Researcher: The target is a DUF3791 domain-containing protein from Bacteroidales: MIEQNQQNDPVKSPEIQEMIISNRIGQISAELAKRLNIAPERALELFYESKTCADLHDKRTGLYMYSNLYVADEFMREKEY

The starting antibody Fv, numbered sequentially along each chain, is: VH: QVQLQESGPGLVAPSQSLSITCTVSGFSLTSNAINWVRQPPGKGLEWLGMISNKGTTIYNSALKSRLSISKDNSKSQVFLKMNSLHTDDTARYYCARLDLIGFDYWGQGTTVTVSS VL: DIVLTQSPASLSASVGETVTITCRASGNINNQLAWYQQKQGKSPQLLVYYASFLLDGVPSRFSGSGSGTQYSLKINSLQPDDFGSYYCQHFYSHPYTFGGGTKLEIK

Backbone model:
């Protein structure tokens, strides 16, 4: 077995990665709905429109490596809540 | 090929400070977070903290008062500093790369022994 | 902080047996859980991500399952190479804590 997976760099299926990000968006939106006391579908709409959500999708930003709660905090900061 | 390598002092006296350097290659520190993990002899893994691609640090609350993580992106180096060492800080110290799926690459670790 | 409780802490088994290791979270972690294998004297290696997906190169006799607060790693038909320690880790919130580990030893 290769200790650091050098031979088989961890293959990150694009489809699985997209599913993980999509699930996280839902989870972050549910957290935001609670914080803002609004309907979940409204929180999702607000989050989708945000730069924070765009950054979550853009792997170059690195935001995807942070927890859902951290990303929710970034959204709150972006919107000056 | 992604690689991480830890370099540390080996033996350190109690009450002194520990400094460990993680040198990375095959990726940029501006693209990934680096996490520190330690493992006392015969025991489990303990997450110490991370430094994000943007330089934001997050620490294990139990150790936060004694820990500092920093980096030099241009040298591909991440630094762990721990003050006020106890013998209980004896462990193998690892750095690891965080990706969407978890810690996908680890260094080999460096053993630090805290002893008089 | 989310606490991960692994059980059993240690386990003896023979080649060819099937074993199950569990990881219980103190709160819902939404499948944001990884499993690592650590051989004696070596660094941990990622085996399973997002609770149930195997990295390429990991034998199919390994499987991860679970949801919410309850997760399991199952190893069918144990091979000599499978003995070592296993750790779960979550990514639901900071800090990204590990379970206490399970030592799998040959009987």
């Amino acid at each position: 077995m290769i200790e650091q997976n050098q031979q088989n760099d961890p293959v990150k299926s694009p489809e699985i990665q997209e599913m993980i990000i999509s699930n996280r968006i839902g989870q972050i939106s549910a957290e935001l709905a609670k914080r803002l006391n609004i309907a979940p579908e409204r929180a999702l709409e607000l989050f989708y429109e945000s730069k924070t959500c765009a950054d979550l999708h853009d792997k170059r930003t690195g935001l995807y490596m942070y927890s859902n709660l951290y990303v929710a905090d970034e959204f709150m900061r972006e919107k000056e809540y | 090929q992604v690689q991480l390598q830890e370099s540390g002092p080996g033996l350190v006296a109690p009450s002194q400070s520990l400094s460990i350097t993680c040198t990375v290659s095959g990726f940029s520190l501006t693209s990934n977070a680096i996490n520190w993990v330690r493992q006392p002899p015969g025991k489990g893994l303990e997450w110490l903290g991370m430094i994000s691609n943007k330089g934001t640090t997050i620490y294990n609350s139990a150790l936060k008062s004694r820990l500092s993580i920093s980096k030099d992106n241009s040298k591909s180096q991440v630094f762990l500093k721990m003050n006020s060492l106890h013998t209980d800080d004896t462990a193998r110290y690892y750095c690891a790369r965080l990706d969407l799926i978890g810690f996908d690459y680890w260094g080999q670790g460096t053993t630090v022994t805290v002893s008089s | 902080d989310i606490v991960l409780t692994q059980s059993p802490a240690s386990l003896s088994a023979s080649v060819g047996e099937t074993v199950t290791i569990t990881c219980r979270a103190s709160g819902n972690i939404n499948n944001q859980l990884a499993w690592y294998q650590q051989k004696q004297g070596k660094s941990p290696q990622l085996l399973v991500y997002y609770a149930s997906f195997l990295l390429d190169g990991v034998p199919s006799r390994f499987s991860g399952s679970g949801s919410g607060t309850q997760y399991s790693l199952k190893i069918n038909s144990l091979q000599p190479d499978d003995f070592g320690s296993y750790y779960c880790q979550h990514f639901y919130s900071h800090p990204y804590t590990f379970g206490g580990g399970t030592k799998l030893e040959i009987k």

Modeller: All structures and binding effects here are computed, and none is measured.

Researcher: What does light-chain F91Y do? Phe91, in CDR-L3, only grazes target Ser67.

Modeller: It is predicted to bind worse, so the starting Fv remains the working design. Tyr91 also just grazes Ser67. Heavy-chain Asp104 loses its salt bridge to target Lys12, but the contacts don't show why an added hydroxyl would cause that.

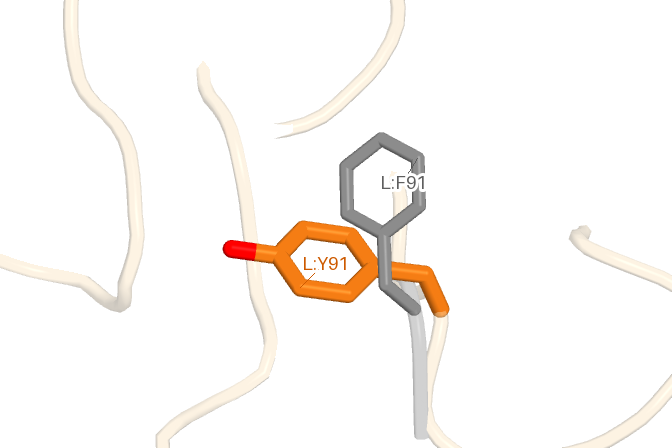
Light-chain F91Y, with old side chains gray, new ones orange and target residues blue in close-ups, though none is near enough to draw here. Here and below, any dashes link polar atoms that lie close in one sampled model; the description keeps to bonds found in a majority of the models.

Researcher: And heavy-chain D104S, replacing the CDR-H3 aspartate that pairs with target Lys12?

Modeller: Predicted binding is about the same, so it isn't kept. The pose shifts and Ser104 rests against target Pro10. The salt bridge seems dispensable, perhaps because nearby heavy-chain Arg97 also stops facing the like charge of Lys12.

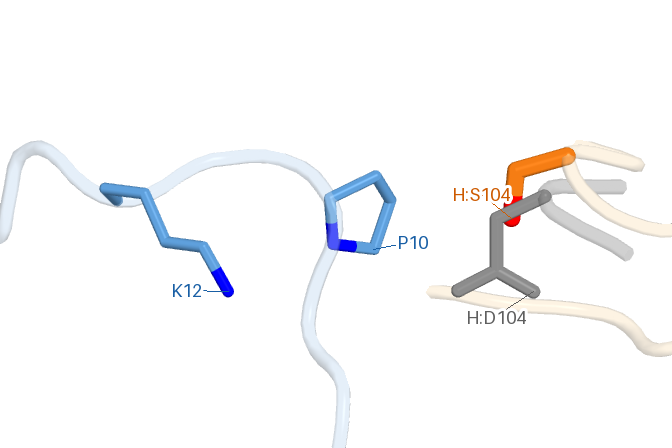
Heavy-chain D104S with target Pro10 and Lys12.

Researcher: Heavy-chain Thr56, in CDR-H2, brushes target Tyr66 and Tyr70. What about T56V?

Modeller: It comes out level in the prediction and is set aside. Valine brushes the same rings, suggesting the threonine hydroxyl contributes little.

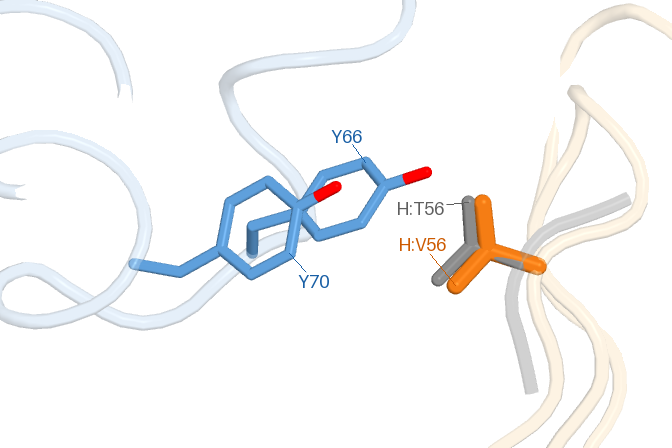
Heavy-chain T56V with target Tyr66 and Tyr70.

Researcher: How about heavy-chain T56I + light-chain L55F? Besides that threonine, it replaces a CDR-L2 leucine lying against target Pro10.

Modeller: The pair is computed to be neutral, leaving the working design unchanged. Ile56 hardly reaches the tyrosines, and Phe55 has no stable contact. The extra hydrophobic bulk apparently finds nothing to fill.

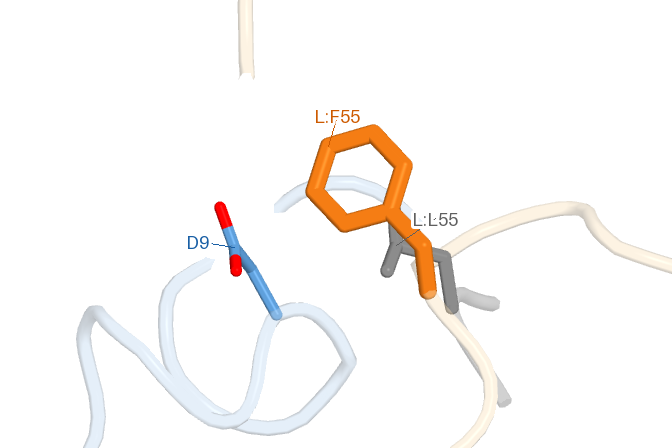
Light-chain L55F with target Asp9, the old binder superimposed on the new pose.

Researcher: Heavy-chain Ser52, in CDR-H2, sits against target Tyr66 and hydrogen-bonds to it. What happens with S52R?

Modeller: It is far less likely to bind, by the model, and is dropped. No reliable pose emerges, so I can only infer that a long, charged arginine doesn't fit beside Tyr66.

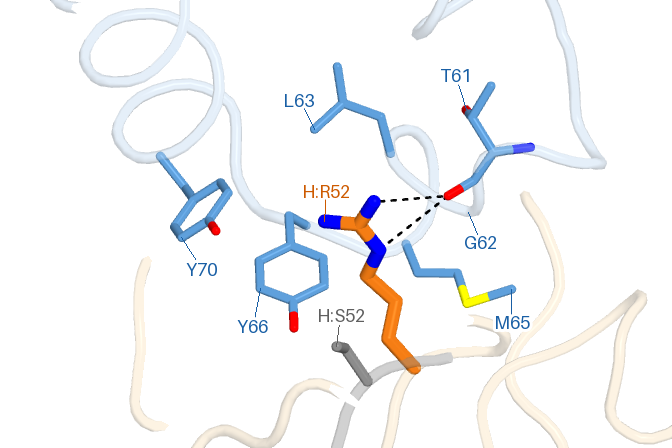
Heavy-chain S52R with target Thr61, Gly62, Leu63, Met65, Tyr66 and Tyr70.

Researcher: And light-chain H94E? This CDR-L3 histidine rests on target Ser67 and Tyr70.

Modeller: Predicted binding is stronger, and this becomes the working design. Glu94 hydrogen-bonds to both the backbone and side chain of Ser67. A carboxylate can accept bonds from an amide NH and a hydroxyl, which probably suits this loop better than the ring did.

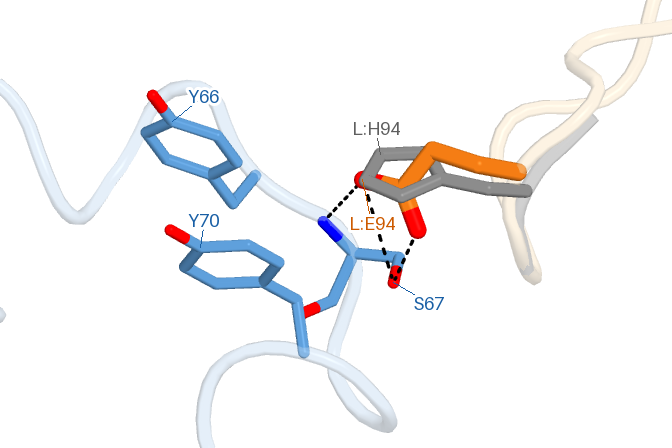
Light-chain H94E with target Tyr66, Ser67 and Tyr70.

Researcher: What about heavy-chain M50I + light-chain E94T? Met50, in CDR-H2, lies against target Tyr66, and Glu94 holds Ser67.

Modeller: The candidate comes out far behind in the prediction, so both residues stay as they were. The model can't place it with confidence. Threonine may be too short for Ser67, or branched isoleucine may fit Tyr66 poorly; the two effects can't be separated.

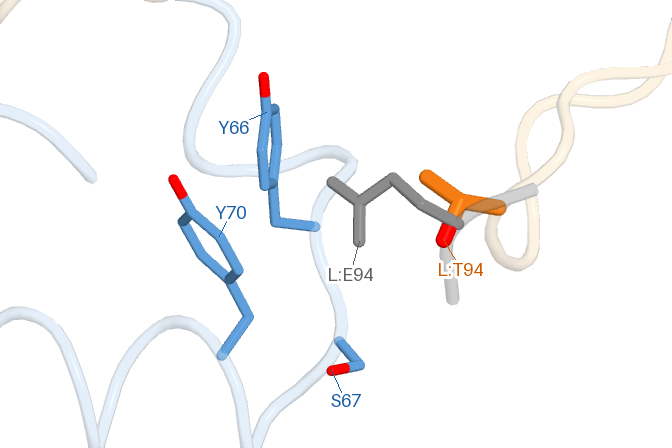
Light-chain E94T with target Tyr66, Ser67 and Tyr70.

Researcher: What of heavy-chain N32L + S52G? Asn32, in CDR-H1, now only skims target Met65, while Ser52 bonds to Tyr66.

Modeller: The pair is computed to be favorable and is carried forward. Leu32 settles against Met65, and Gly52 hydrogen-bonds to Tyr66 through its backbone. Leucine is a plausible partner for hydrophobic methionine, and glycine may leave room where arginine seemed not to fit. Neither can be credited alone.

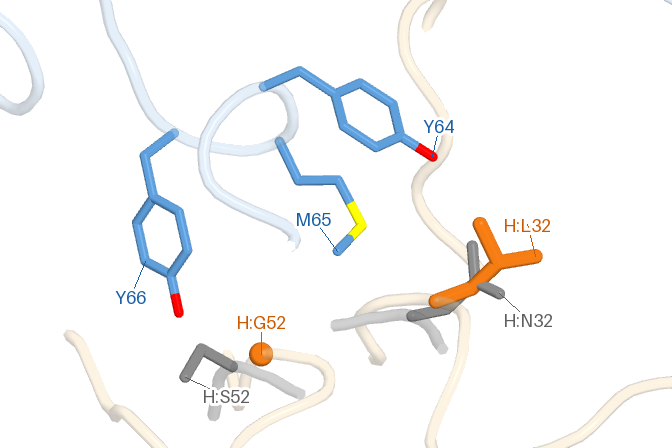
Heavy-chain N32L + S52G with target Tyr64, Met65 and Tyr66.

Researcher: Heavy-chain Leu100, in CDR-H3, nestles among target Gln17, Ile20, Ile21 and Tyr64. Does L100I matter?

Modeller: Predicted binding barely changes, so leucine stays. Isoleucine touches the same residues, suggesting this largely hydrophobic patch accepts either shape.

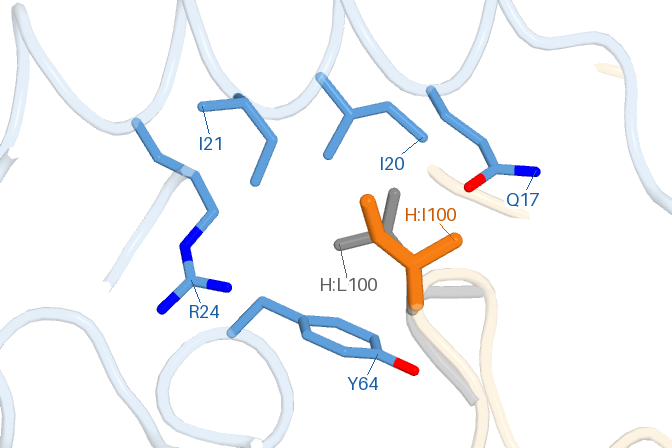
Heavy-chain L100I with target Gln17, Ile20, Ile21, Arg24 and Tyr64.

Researcher: And heavy-chain D99N + D104W, both in CDR-H3? Asp99 bonds to target Tyr64 but sits near the like charge of Asp9, which Asp104 now just grazes.

Modeller: It is predicted to bind worse and isn't kept. Asn99 bonds to target Asp9 and touches Val11, while Trp104 spreads over Asn5, Asn8, Asp9 and Pro10. However, heavy-chain Asn53 and Lys54 lose their hold on target Arg60, Thr61 and Met65. The new contacts may come at the expense of CDR-H2's fit.

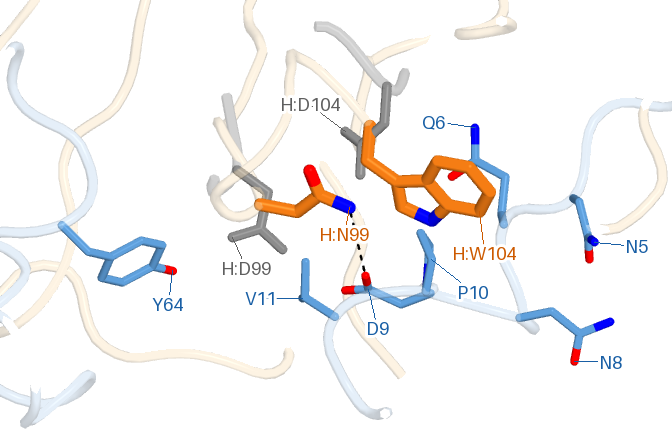
Heavy-chain D99N + D104W with target Asn5, Gln6, Asn8, Asp9, Pro10, Val11 and Tyr64.

Researcher: Light-chain Tyr49 is a framework residue lying against target Ile16 and Ile20. What does Y49H do?

Modeller: Predicted binding is much weaker, so tyrosine stays. His49 touches target Pro10 instead, and the heavy-chain CDR-H3 loses contacts with Val11 and Ile21. The smaller, more polar ring probably covers this hydrophobic helix face poorly.

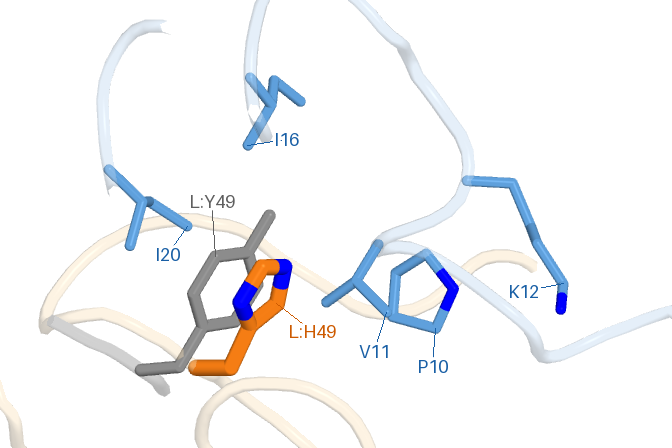
Light-chain Y49H with target Pro10, Val11, Lys12, Ile16 and Ile20.

Researcher: How does heavy-chain T56N + L98G fare? Thr56 now leans on target Tyr66 and bonds to it through its backbone; Leu98, in CDR-H3, contacts Met65.

Modeller: It comes out ahead in the prediction and becomes the working design. Asn56 keeps the backbone bond, and Gly98 has no lasting contact. Heavy-chain Asp99 leaves target Asp9 and Tyr64 for Met65, while Leu100 reaches Met65 and Tyr66. Glycine may let the loop resettle, though its effect isn't isolated.

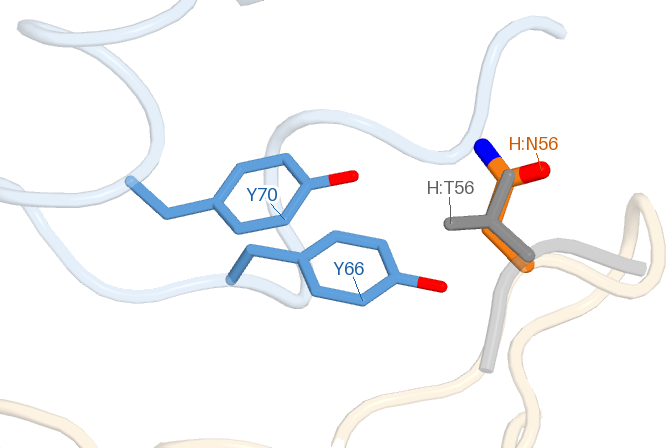
Heavy-chain T56N with target Tyr66 and Tyr70.

Researcher: What about heavy-chain D99S + light-chain Y49F? Asp99 touches target Met65, and Tyr49 now touches Val11.

Modeller: This is computed to be strongly unfavorable and is discarded. Ser99 still meets Met65, and Phe49 touches Val11 and Ile16, so the contacts don't explain it. Either the aspartate's charge or the tyrosine's hydroxyl could matter.

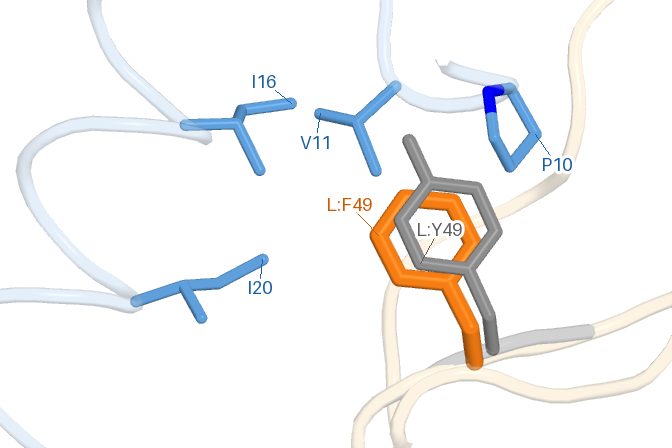
Light-chain Y49F with target Pro10, Val11, Ile16 and Ile20.

Researcher: And heavy-chain L100I again, now that Leu100 lies against target Met65 and Tyr66?

Modeller: This time it is more likely to bind, by the model, and is adopted. Ile100 keeps both contacts and adds target Arg24. Branching next to the backbone may suit the resettled loop, which would explain why the same mutation was neutral earlier.

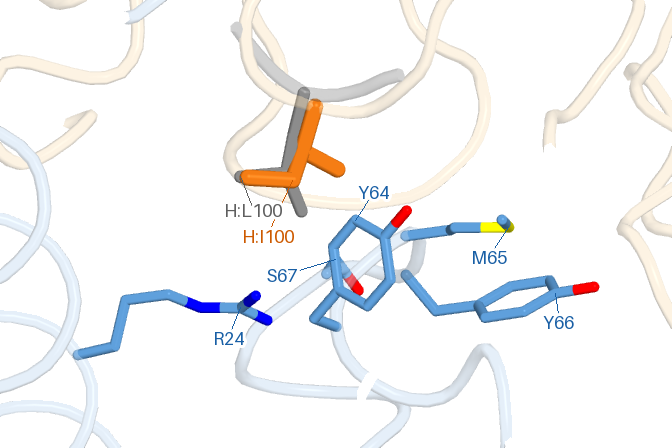
Heavy-chain L100I with target Arg24, Tyr64, Met65, Tyr66 and Ser67.

Researcher: What happens with light-chain Y50G + F53W, in CDR-L2? Tyr50 covers target Met19 and Ile20, and Phe53 covers Ile16 and Met19.

Modeller: Predicted binding is weaker, so the working design stands. Gly50 makes no consistent contact, Trp53 keeps only Met19, and light-chain Asn30 loses its bond to target Gln27. One larger ring apparently can't replace two along this helix.

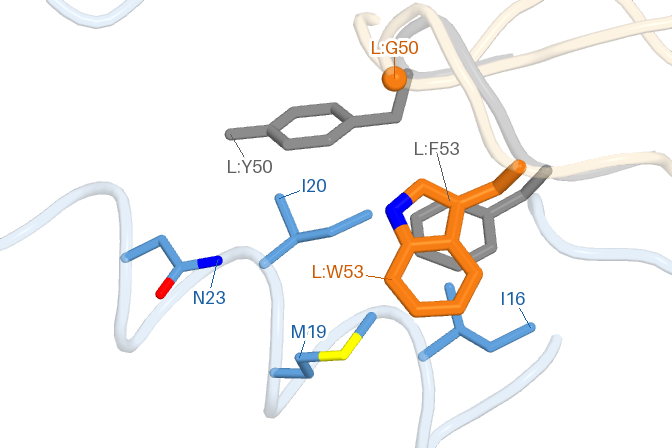
Light-chain Y50G + F53W with target Ile16, Met19, Ile20 and Asn23.

Researcher: And heavy-chain I100V, shortening the side chain that touches target Arg24, Met65 and Tyr66?

Modeller: It is predicted to bind about as well, and isoleucine stays. Val100 gives up Arg24 but keeps the other two, adding a backbone-to-backbone hydrogen bond with Met65. Valine branches like isoleucine, so that shape may matter more than reaching Arg24.

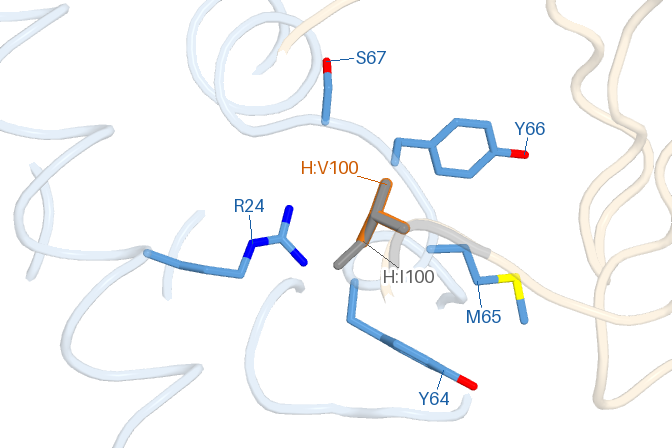
Heavy-chain I100V with target Arg24, Tyr64, Met65, Tyr66 and Ser67.

Researcher: Which design is best overall?

Modeller: The one with heavy-chain N32L + S52G + T56N + L98G + L100I and light-chain H94E. It has a confidently modelled interface and is predicted to bind far better than the start: VH: QVQLQESGPGLVAPSQSLSITCTVSGFSLTSLAINWVRQPPGKGLEWLGMIGNKGNTIYNSALKSRLSISKDNSKSQVFLKMNSLHTDDTARYYCARGDIIGFDYWGQGTTVTVSS VL: DIVLTQSPASLSASVGETVTITCRASGNINNQLAWYQQKQGKSPQLLVYYASFLLDGVPSRFSGSGSGTQYSLKINSLQPDDFGSYYCQHFYSEPYTFGGGTKLEIK

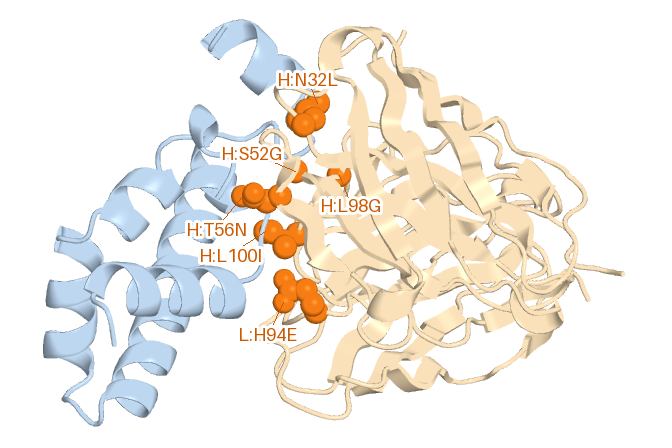
The final complex, with the target pale blue, the binder pale orange and mutated side chains as orange spheres.

Researcher: So what does this target want from a binder?

Modeller: The predictions favor a close fit around the target's Met65, Tyr66 and Ser67 loop. That means heavy-chain Met50 and isoleucine or valine at 100 for hydrophobic contact, a small residue at heavy-chain 52, and light-chain Glu94 to accept hydrogen bonds from Ser67. Heavy-chain Leu32, Asn56 and Gly98 are supported only as parts of pairs. The target's hydrophobic Val11, Ile16, Met19 and Ile20 are best covered by light-chain Tyr49, Tyr50 and Phe53.

The predictions disfavor arginine at heavy-chain 52, histidine at light-chain 49 and tyrosine at light-chain 91. Both pairs replacing heavy-chain Asp99 also fall behind, so keeping it is the cautious choice. Larger hydrophobic residues at heavy-chain 56 show no predicted benefit, and extra contacts near the target's N-terminus don't appear worth loosening the hold on its central loop.